# A nanobody against the GSKIP domain-containing protein of Flustrina

The binder covered a mostly helical surface near the C-terminal end of the target, a GSKIP domain-containing protein from Flustrina. The sequence shown may be only one domain of it.

Target sequence: MEDYDLRNECSRIITEIQPHVSSAEVSKTLEYTYSVAHMNLVTKEDIKMCVRLTARGFEIVGDEFDTANKEPTITYELIDQLLSDLSPKYRESFSYLLAQKLQNLQ

Starting nanobody (VHH): QVQLVESGGGLVQAGGSLRLSCAASGSISNIFIMGWYRQAPGKQRELVAVIIDGTVPYYADSVEGRSTISSDNAKNTVYLQLSSLKPEDTAVYYCNAVSDEEFTFSNVIAYWGQGTQVTVSS

The two are predicted to dock like this:
Amino acid sequence: MEDYDLRNECSRIITEIQPHVSSAEVSKTLEYTYSVAHMNLVTKEDIKMCVRLTARGFEIVGDEFDTANKEPTITYELIDQLLSDLSPKYRESFSYLLAQKLQNLQ
Amino acid sequence: QVQLVESGGGLVQAGGSLRLSCAASGSISNIFIMGWYRQAPGKQRELVAVIIDGTVPYYADSVEGRSTISSDNAKNTVYLQLSSLKPEDTAVYYCNAVSDEEFTFSNVIAYWGQGTQVTVSS
């Protein structure tokens, strides 16, 4: 039994999505605690966003880095849902990686 | 449950062309990747081409410029056109489909056809 810490989840996500976005980093100025985390993303379409992670999920809270000035209208359960909804190139990049992994399976 | 039915393999001379077909049936609504892999004797299975969401193709370097993958979504059928065939293209070609029940990439299921032999004579 391990304590749930959203910073660990945020860090894992940033590493996992890195190949499929232009950039992903933890916000250096917004809240980053065991219960709330913020990350700055740039999609391969060059769309910037600031995303908040809480126990409720992922919410876009800004259209710029380090910005939490939007009231989110959608909470996504998974980051893949958010990025697949907003970034066709994310969905394509991730799908192609999956297809490549299948060539090594029996 | 997804069933894949392949056709179009055979013997062809170098420089020739072939068109492989794969028809999908069953619970196909969650399929987001279809494509083709090949395995030559004594070698590992390798990716040839895939089409994502029925619209976006990707090709392995070994067939880039010599192949076209396309989809007929009304027939749930994917085609691979191979041209300028070389003896090294000789392999069993397998159709593949990948589904994701929740579109989360966390629970994907891969389906495979029985394979169709392509033999390119020198």
């Amino acid at each position: 039994m391990e304590d749930y810490d959203l910073r660990n989840e945020c860090s894992r996500i940033i590493t996992e999505i890195q190949p499929h976005v232009s950039s992903a980093e933890v916000s250096k100025t917004l809240e980053y605690t065991y219960s709330v985390a913020h990350m700055n993303l740039v999609t391969k379409e060059d769309i910037k966003m600031c995303v908040r992670l809480t126990a409720r999920g992922f919410e876009i809270v800004g259209d710029e880095f380090d910005t939490a000035n939007k009231e989110p209208t959608i909470t996504y359960e998974l980051i893949d849902q958010l990025l697949s909804d907003l970034s066709p190139k994310y969905r394509e990049s991730f799908s192609y990686l999956l297809a490549q992994k299948l060539q090594n399976l029996q | 449950q997804v069933q894949l039915v392949e056709s179009g393999g055979g013997l062809v001379q170098a420089g020739g062309s072939l068109r492989l077909s794969c028809a999908a049936s069953g619970s196909i609504s969650n399929i987001f990747i279809m494509g083709w892999y090949r395995q030559a004797p004594g070698k590992q299975r390798e990716l040839v081409a895939v089409i994502i969401d029925g619209t976006v193709p990707y090709y392995a370097d070994s067939v880039e410029g010599r192949s076209t993958i396309s989809s007929d979504n009304a027939k749930n059928t994917v085609y691979l056109q191979l041209s300028s065939l070389k003896p090294e293209d000789t392999a069993v070609y397998y159709c593949n489909a990948v589904s994701d029940e929740e579109f989360t990439f966390s629970n994907v299921i891969a389906y495979w056809g029985q394979g169709t032999q392509v033999t390119v004579s020198s």

Numbering is sequential along each chain and follows no antibody scheme. In the starting model, CDR2 lay over target Arg91 to Ala99, CDR1 met Ser95 and Leu98, CDR3 stretched from Asp80 to Leu102, and the framework reached the target's tail.

Nothing here was measured: the structures were modelled, and effects on binding were predicted by scoring those models. A script chose the swaps, all in the binder, and each mutant was built on and compared with the baseline, the best design up to then.

## Y58K

Tyr58 in CDR2 rested against target Glu92 and Tyr96. Replacing it with lysine was predicted to strengthen binding, and this mutant became the baseline. Lys58 kept the Tyr96 contact, while binder Val50 and the backbone of Tyr59 also reached that ring. Binder Asp53 leaned onto target Arg91. A flexible, positive side chain may suit a spot beside Glu92, though this model showed no salt bridge between them.

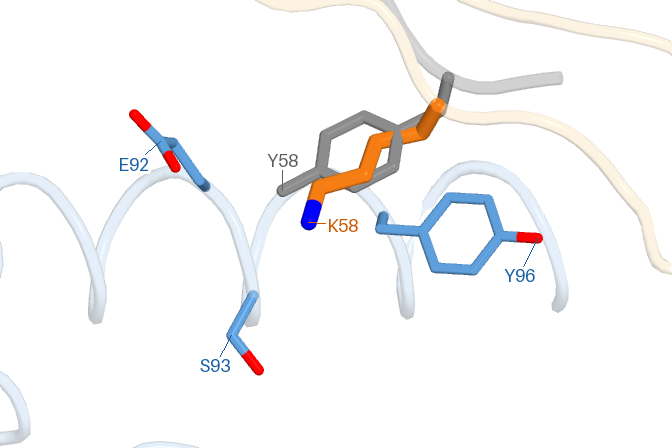
Y58K beside target Glu92, Ser93 and Tyr96, with the old side chain gray, the new one orange and target residues blue. These views use one predicted model apiece and draw its polar contacts as dashes; a bond that most other predictions lack is treated as absent in the text.

## I33V, V98A and T104S

Ile33 in CDR1 lay on target Ser95. In CDR3, Val98 grazed target Leu98 and Leu102, and Thr104 brushed Leu78 and Gln81. Predicted affinity hardly moved, so the baseline stayed. All three smaller residues made only light contact: Val33 with target Ala99, Ala98 with Leu102, and Ser104 with the same partners as before. The trimmed atoms probably contributed little.

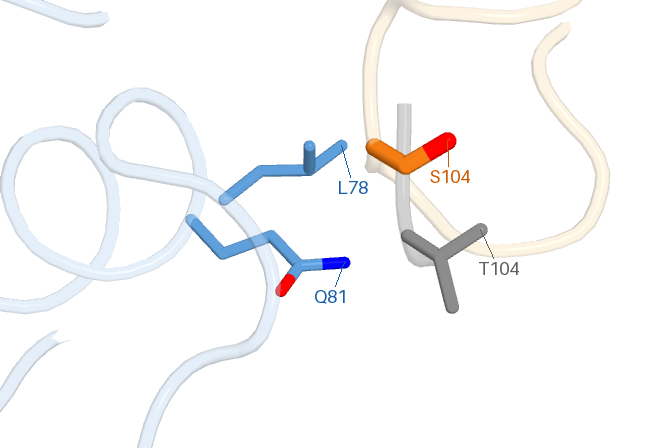
T104S near target Leu78 and Gln81.

## F103G, F105R and S106A

In CDR3, Phe103 had no consistent partner, Phe105 sat against target Ser84 and Phe94, and Ser106 skimmed Leu78. The mutant was superior by the score and was carried forward.

Arg105 lay along target Arg91 and Phe94, hydrogen-bonded to Ser95 and made a backbone hydrogen bond with Asp80. Gly103 and Ala106 touched the target only lightly. Binder Thr104 gained a hydrogen bond to Asp80, and Lys58 now met Glu92, forming a salt bridge. The added polar contacts may have outweighed the positive charge placed near Arg91, but no single swap could be credited.

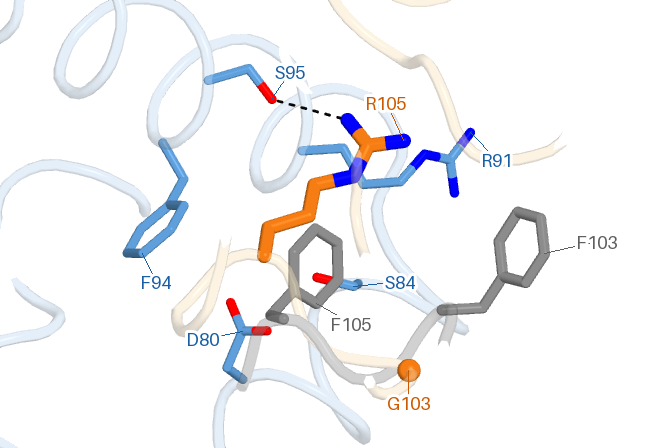
F105R and F103G with target Asp80, Ser84, Arg91, Phe94 and Ser95.

## V98I

Val98 in CDR3 was just within reach of target Leu102. Isoleucine here was expected to hurt and was not kept. It pressed more fully against Leu102, and binder Leu47 gained contact with target Ala99 and Gln100, but the Lys58 salt bridge and the Thr104 hydrogen bond disappeared. The extra bulk may have shifted the binder away from target Glu92 and Asp80.

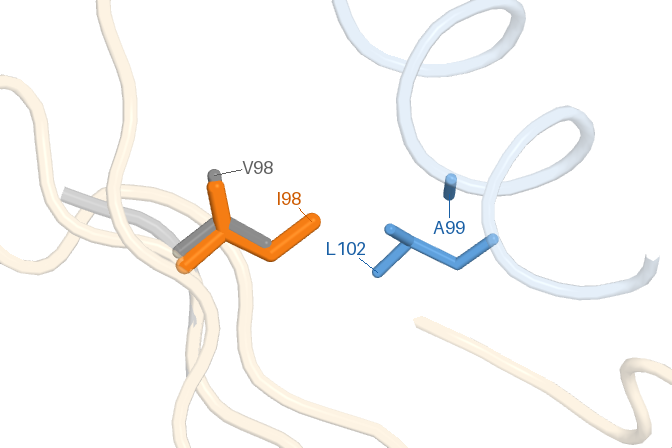
V98I beside target Ala99 and Leu102.

## F32G, I33V and A110S

In CDR1, Phe32 covered target Ser95 and Leu98, and Ile33 met Ser95. Ala110 in CDR3 sat on target Leu102. Predicted affinity fell steeply, and the mutant was dropped. It could not be placed reliably on the target. Since I33V had been tolerated in an earlier combination, the likelier causes were the missing ring and the polar serine facing a leucine.

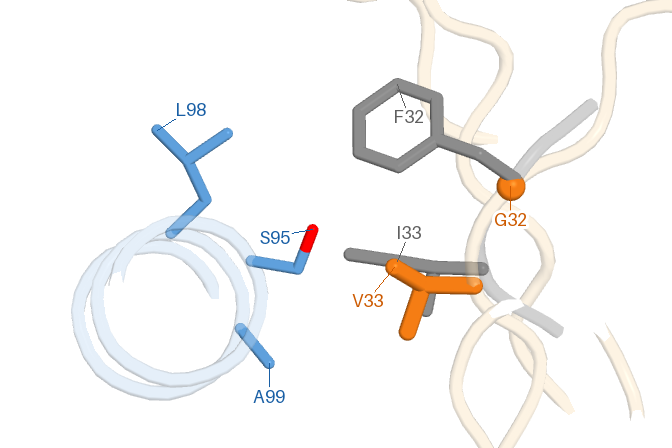
I33V and F32G near target Ser95, Leu98 and Ala99.

## N96D

Binder Asn96, at the base of CDR3, only grazed target Leu102. This single swap was predicted to weaken binding greatly, leaving the baseline in place. Asp96 made the same light contact, but binder Lys58 and Thr104 lost their bonds to target Glu92 and Asp80. A carboxylate is costly to bury near a leucine, which may explain what the local contact alone did not.

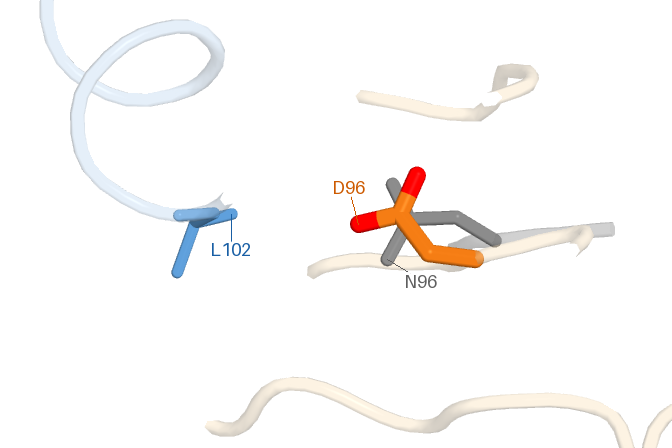
N96D beside target Leu102.

## K58W, V98L and T104K

Lys58 in CDR2 touched target Tyr96 and paired with Glu92. In CDR3, Val98 brushed target Leu102, while Thr104 met Leu78 and hydrogen-bonded to Asp80. The mutant was far inferior by the score and was set aside. Its binding position was too uncertain to read contacts from. Tryptophan could not keep the salt bridge, and leucine may have crowded position 98 as isoleucine seemed to.

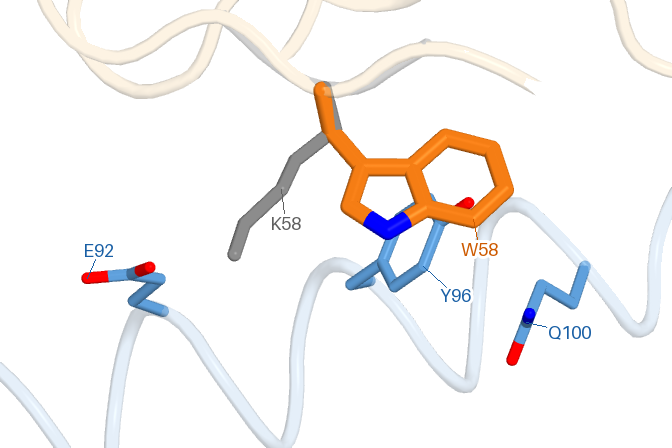
K58W, overlaid on the baseline's pose, with target Glu92, Tyr96 and Gln100.

## I52D, R105M and A110P

Ile52 in CDR2 nestled among target Glu92, Ser95 and Tyr96. In CDR3, Arg105 linked target Asp80, Arg91, Phe94 and Ser95, and Ala110 touched Leu102. Together the swaps were expected to hurt badly, and none was kept. No dependable complex emerged. Aspartate could have repelled Glu92, methionine lacked arginine's hydrogen-bonding group, and proline may have distorted the loop.

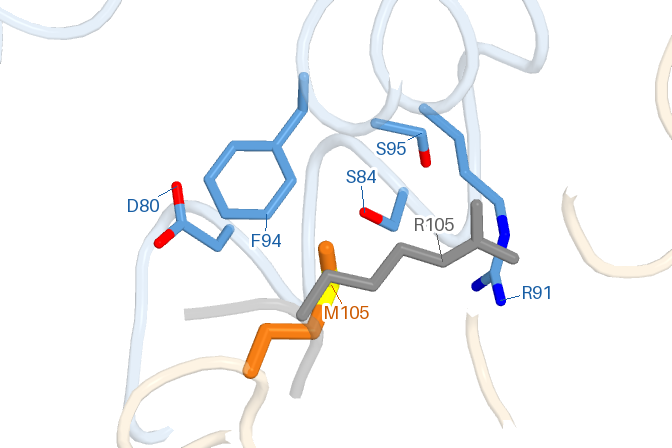
R105M among target Asp80, Ser84, Arg91, Phe94 and Ser95.

## F32Q, I52V and K58L

Phe32 in CDR1 lay across target Ser95 and Leu98. In CDR2, Ile52 and Lys58 both contacted target Glu92 and Tyr96, with Ile52 also reaching Ser95. A large drop in predicted affinity left the baseline unchanged. Gln32 hydrogen-bonded to Ser95 but left Leu98, Val52 retained only Ser95, and Leu58 only Tyr96. Binder Thr104 also lost its partners. The new hydrogen bond apparently could not repay the lost packing and salt bridge.

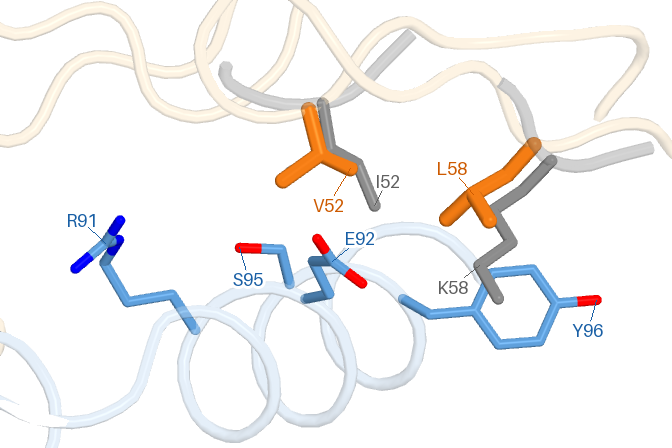
I52V and K58L with target Arg91, Glu92, Ser95 and Tyr96.

## I28T, I33L and T104S

In CDR1, Ile28 had no regular target contact and Ile33 rested on target Ser95. Thr104 in CDR3 met target Leu78 and Asp80. The mutant was about level by the score and was not adopted. Thr28 stayed clear of the target, Leu33 moved onto Ala99, and Ser104 kept the Asp80 hydrogen bond, probably because it retained a hydroxyl. Binder Lys58 and Ala110 lost touch with target Glu92 and Leu102, so the contacts did not fully explain the tie.

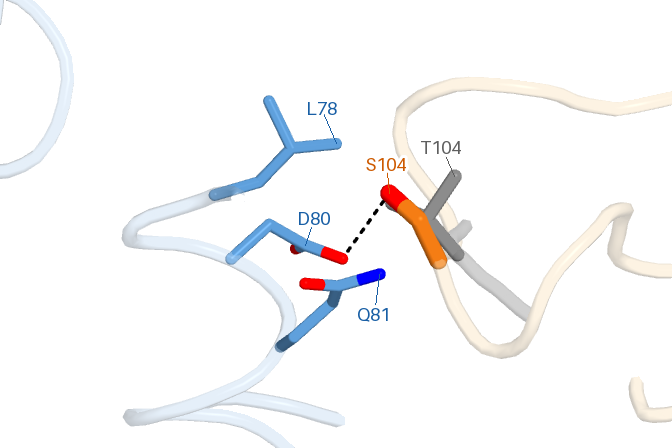
T104S with target Leu78, Asp80 and Gln81.

## I33H, Y59W and R105H

Ile33 in CDR1 touched target Ser95, Tyr59 in CDR2 skimmed Tyr96, and Arg105 in CDR3 spanned Asp80, Arg91, Phe94 and Ser95. These swaps were predicted to weaken binding sharply and were discarded. His33 hydrogen-bonded to Ser95 and met target Leu98 and Ala99, while Trp59 remained peripheral. His105 lay on Asp80 and Phe94 and bonded to target Ser84. Binder Val50 and Lys58 lost Ala99 and Glu92, suggesting that the new rings displaced CDR2.

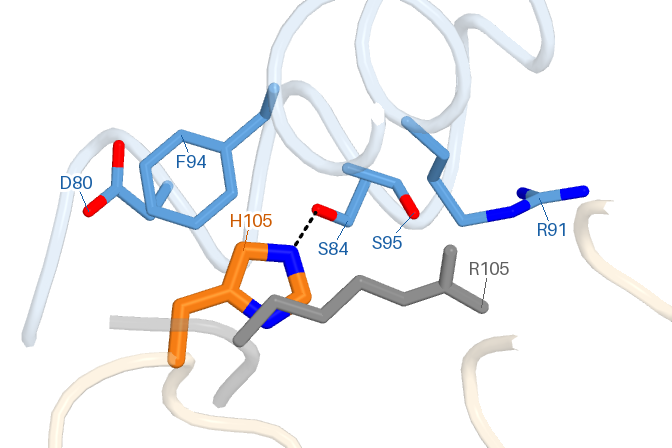
R105H among target Asp80, Ser84, Arg91, Phe94 and Ser95.

## F32Q and Y59D

Phe32 in CDR1 covered target Ser95 and Leu98, and Tyr59 in CDR2 lightly touched Tyr96. Predicted affinity decreased greatly, so the baseline held. The modelling gave no trustworthy arrangement of the two chains. This was another poor result without Phe32, although the added negative charge could also have contributed.

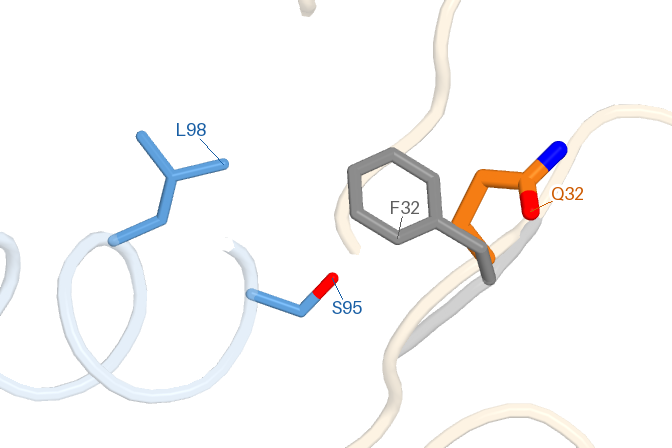
F32Q, overlaid on the baseline's pose, near target Ser95 and Leu98.

## N30D, T104S and V108Y

Asn30 in CDR1 had no lasting target contact. In CDR3, Thr104 met target Leu78 and Asp80, and Val108 just reached Leu98. The combination was expected to help and became the baseline.

Tyr108 spread across target Leu98 and Leu102, Ser104 kept the Asp80 hydrogen bond, and Asp30 remained without a partner. Binder Glu102 and Ala106 gained backbone hydrogen bonds with target Gln81 and Asp80. A ring covering the leucines was the likeliest source of the gain, though it was never tested alone.

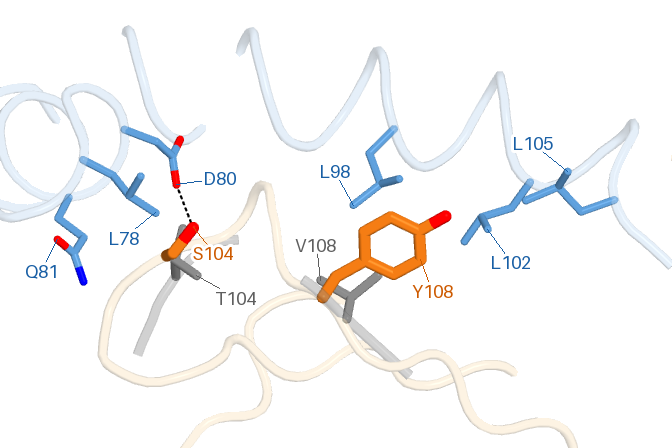
T104S and V108Y with target Leu78, Asp80, Gln81, Leu98, Leu102 and Leu105.

## V50I and S104G

Val50 in CDR2 touched target Ala99, and Ser104 in CDR3 hydrogen-bonded to Asp80. Predicted affinity increased, and both swaps were kept. Ile50 reached target Tyr96 as well as Ala99, plausibly filling a small gap. Gly104 gave up the hydrogen bond, which was evidently dispensable. The gain came even though binder Asp100 neared the like-charged Asp80, Leu47 left Tyr96, and Tyr108 left target Leu102.

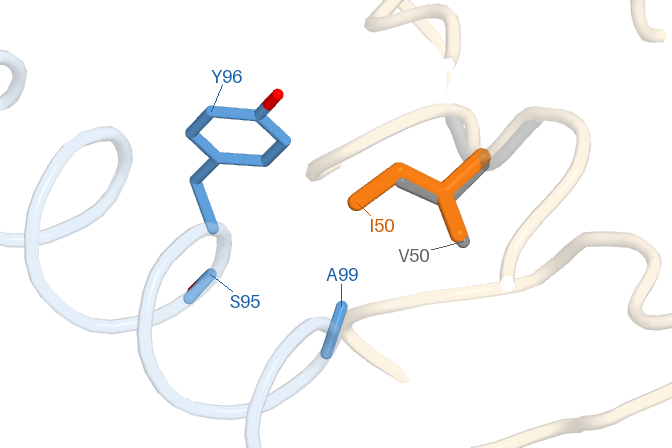
V50I beside target Ser95, Tyr96 and Ala99.

## F32S, I50Y and G104A

Phe32 in CDR1 lay on target Ser95 and Leu98, Ile50 in CDR2 met Tyr96 and Ala99, and Gly104 in CDR3 brushed Asp80, Gln81 and Ser84. By the score the mutant was much inferior, and it went no further. Ser32 only grazed target Arg91, Tyr50 traded Tyr96 for Ser95, and Ala104 settled on target Leu78. Binder Lys58 lost Tyr96 too. Uncovering Leu98 and overfilling position 50 were both plausible causes.

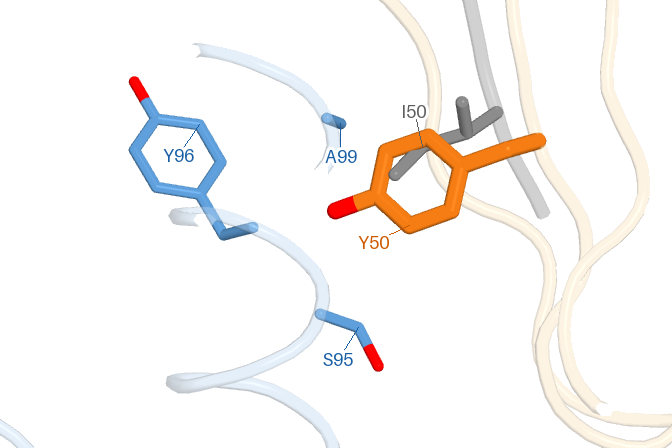
I50Y beside target Ser95, Tyr96 and Ala99.

## A110G

Ala110 in CDR3 held its methyl group against target Leu102. Removing that group was predicted to weaken binding severely, and alanine stayed. Gly110 made no persistent contact, and no other contact changed. The methyl probably filled a snug hydrophobic space, and glycine may also have loosened the loop.

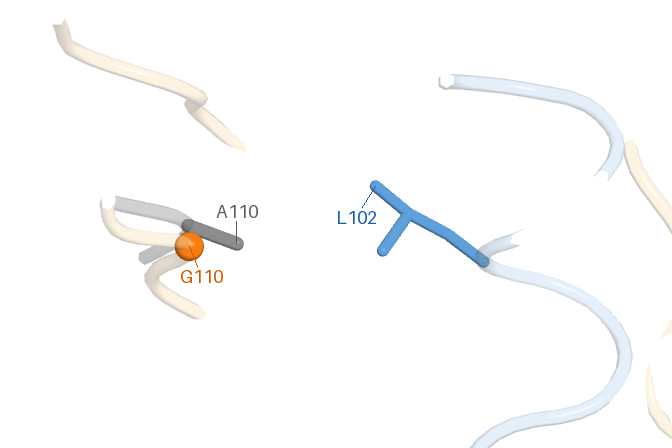
A110G beside target Leu102.

## F32Y, Y108T and A110I

Phe32 in CDR1 contacted target Ser95 and Leu98. In CDR3, Tyr108 lay on Leu98 and Ala110 on target Leu102. The swaps were expected to hurt substantially and were not retained. Tyr32 only skimmed its partners and Thr108 lost contact, although Ile110 still met Leu102. Binder Glu102 and Arg105 lost their backbone hydrogen bonds with target Gln81 and Asp80. Poorer coverage of Leu98 and crowding at position 110 may both have mattered.

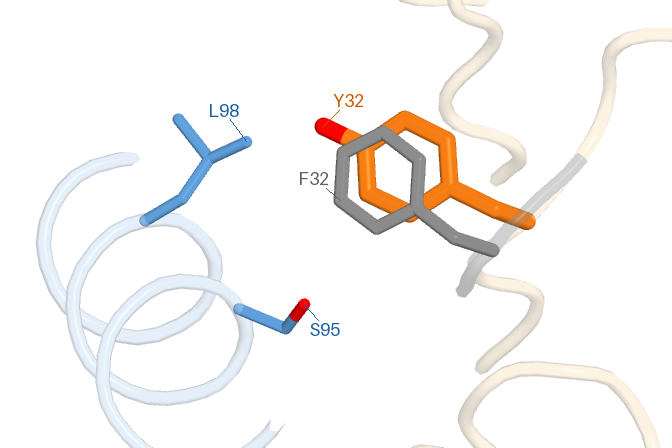
F32Y near target Ser95 and Leu98.

## The resulting design

The best design overall was the V50I and S104G mutant. It differed from the start by N30D, V50I, Y58K, F103G, T104G, F105R, S106A and V108Y. It was far superior to the start by the score, and its interface was modelled with confidence.

Final sequence: QVQLVESGGGLVQAGGSLRLSCAASGSISDIFIMGWYRQAPGKQRELVAIIIDGTVPKYADSVEGRSTISSDNAKNTVYLQLSSLKPEDTAVYYCNAVSDEEGGRANYIAYWGQGTQVTVSS

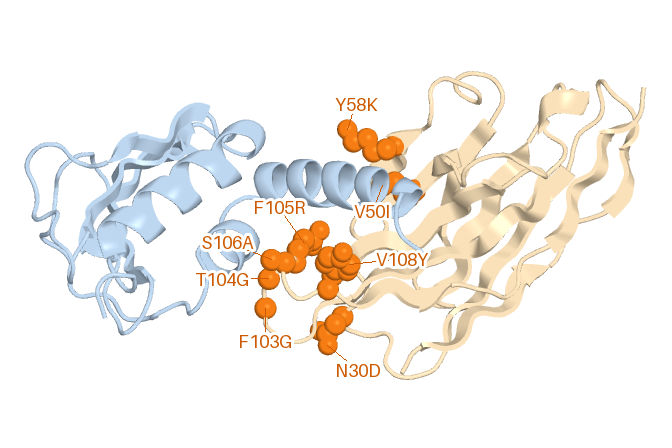
The whole final complex, with the target pale blue, the binder pale orange and side chains that differ from the start as orange spheres.

## What this target wants from a binder

The predictions favored well-fitted hydrophobic cover along the target helix. Binder Phe32 and Tyr108 covered target Leu98, Ile50 met Tyr96 and Ala99, and Ile52 lay among Glu92, Ser95 and Tyr96. Every mutant lacking Phe32 fared much worse, though each carried other swaps. Near target Leu102, the predictions favored alanine at binder position 110, nothing larger than valine at 98, and neutral asparagine at 96.

At the polar end, the favored designs had binder Lys58 beside target Glu92, Asp53 paired with Arg91, and Arg105 reaching Phe94 and Ser95, with the CDR3 backbone bonding to Asp80 and Gln81. Framework Tyr37, Gln44, Arg45, Leu47 and Trp112 held the target's tail but were never varied. Binder positions 33 and 104 tolerated some conservative swaps.

The clearest things to avoid, each predicted from a single swap, were glycine at binder position 110, aspartate at 96 and isoleucine at 98. New local contacts were a poor guide when they came at the expense of contacts elsewhere.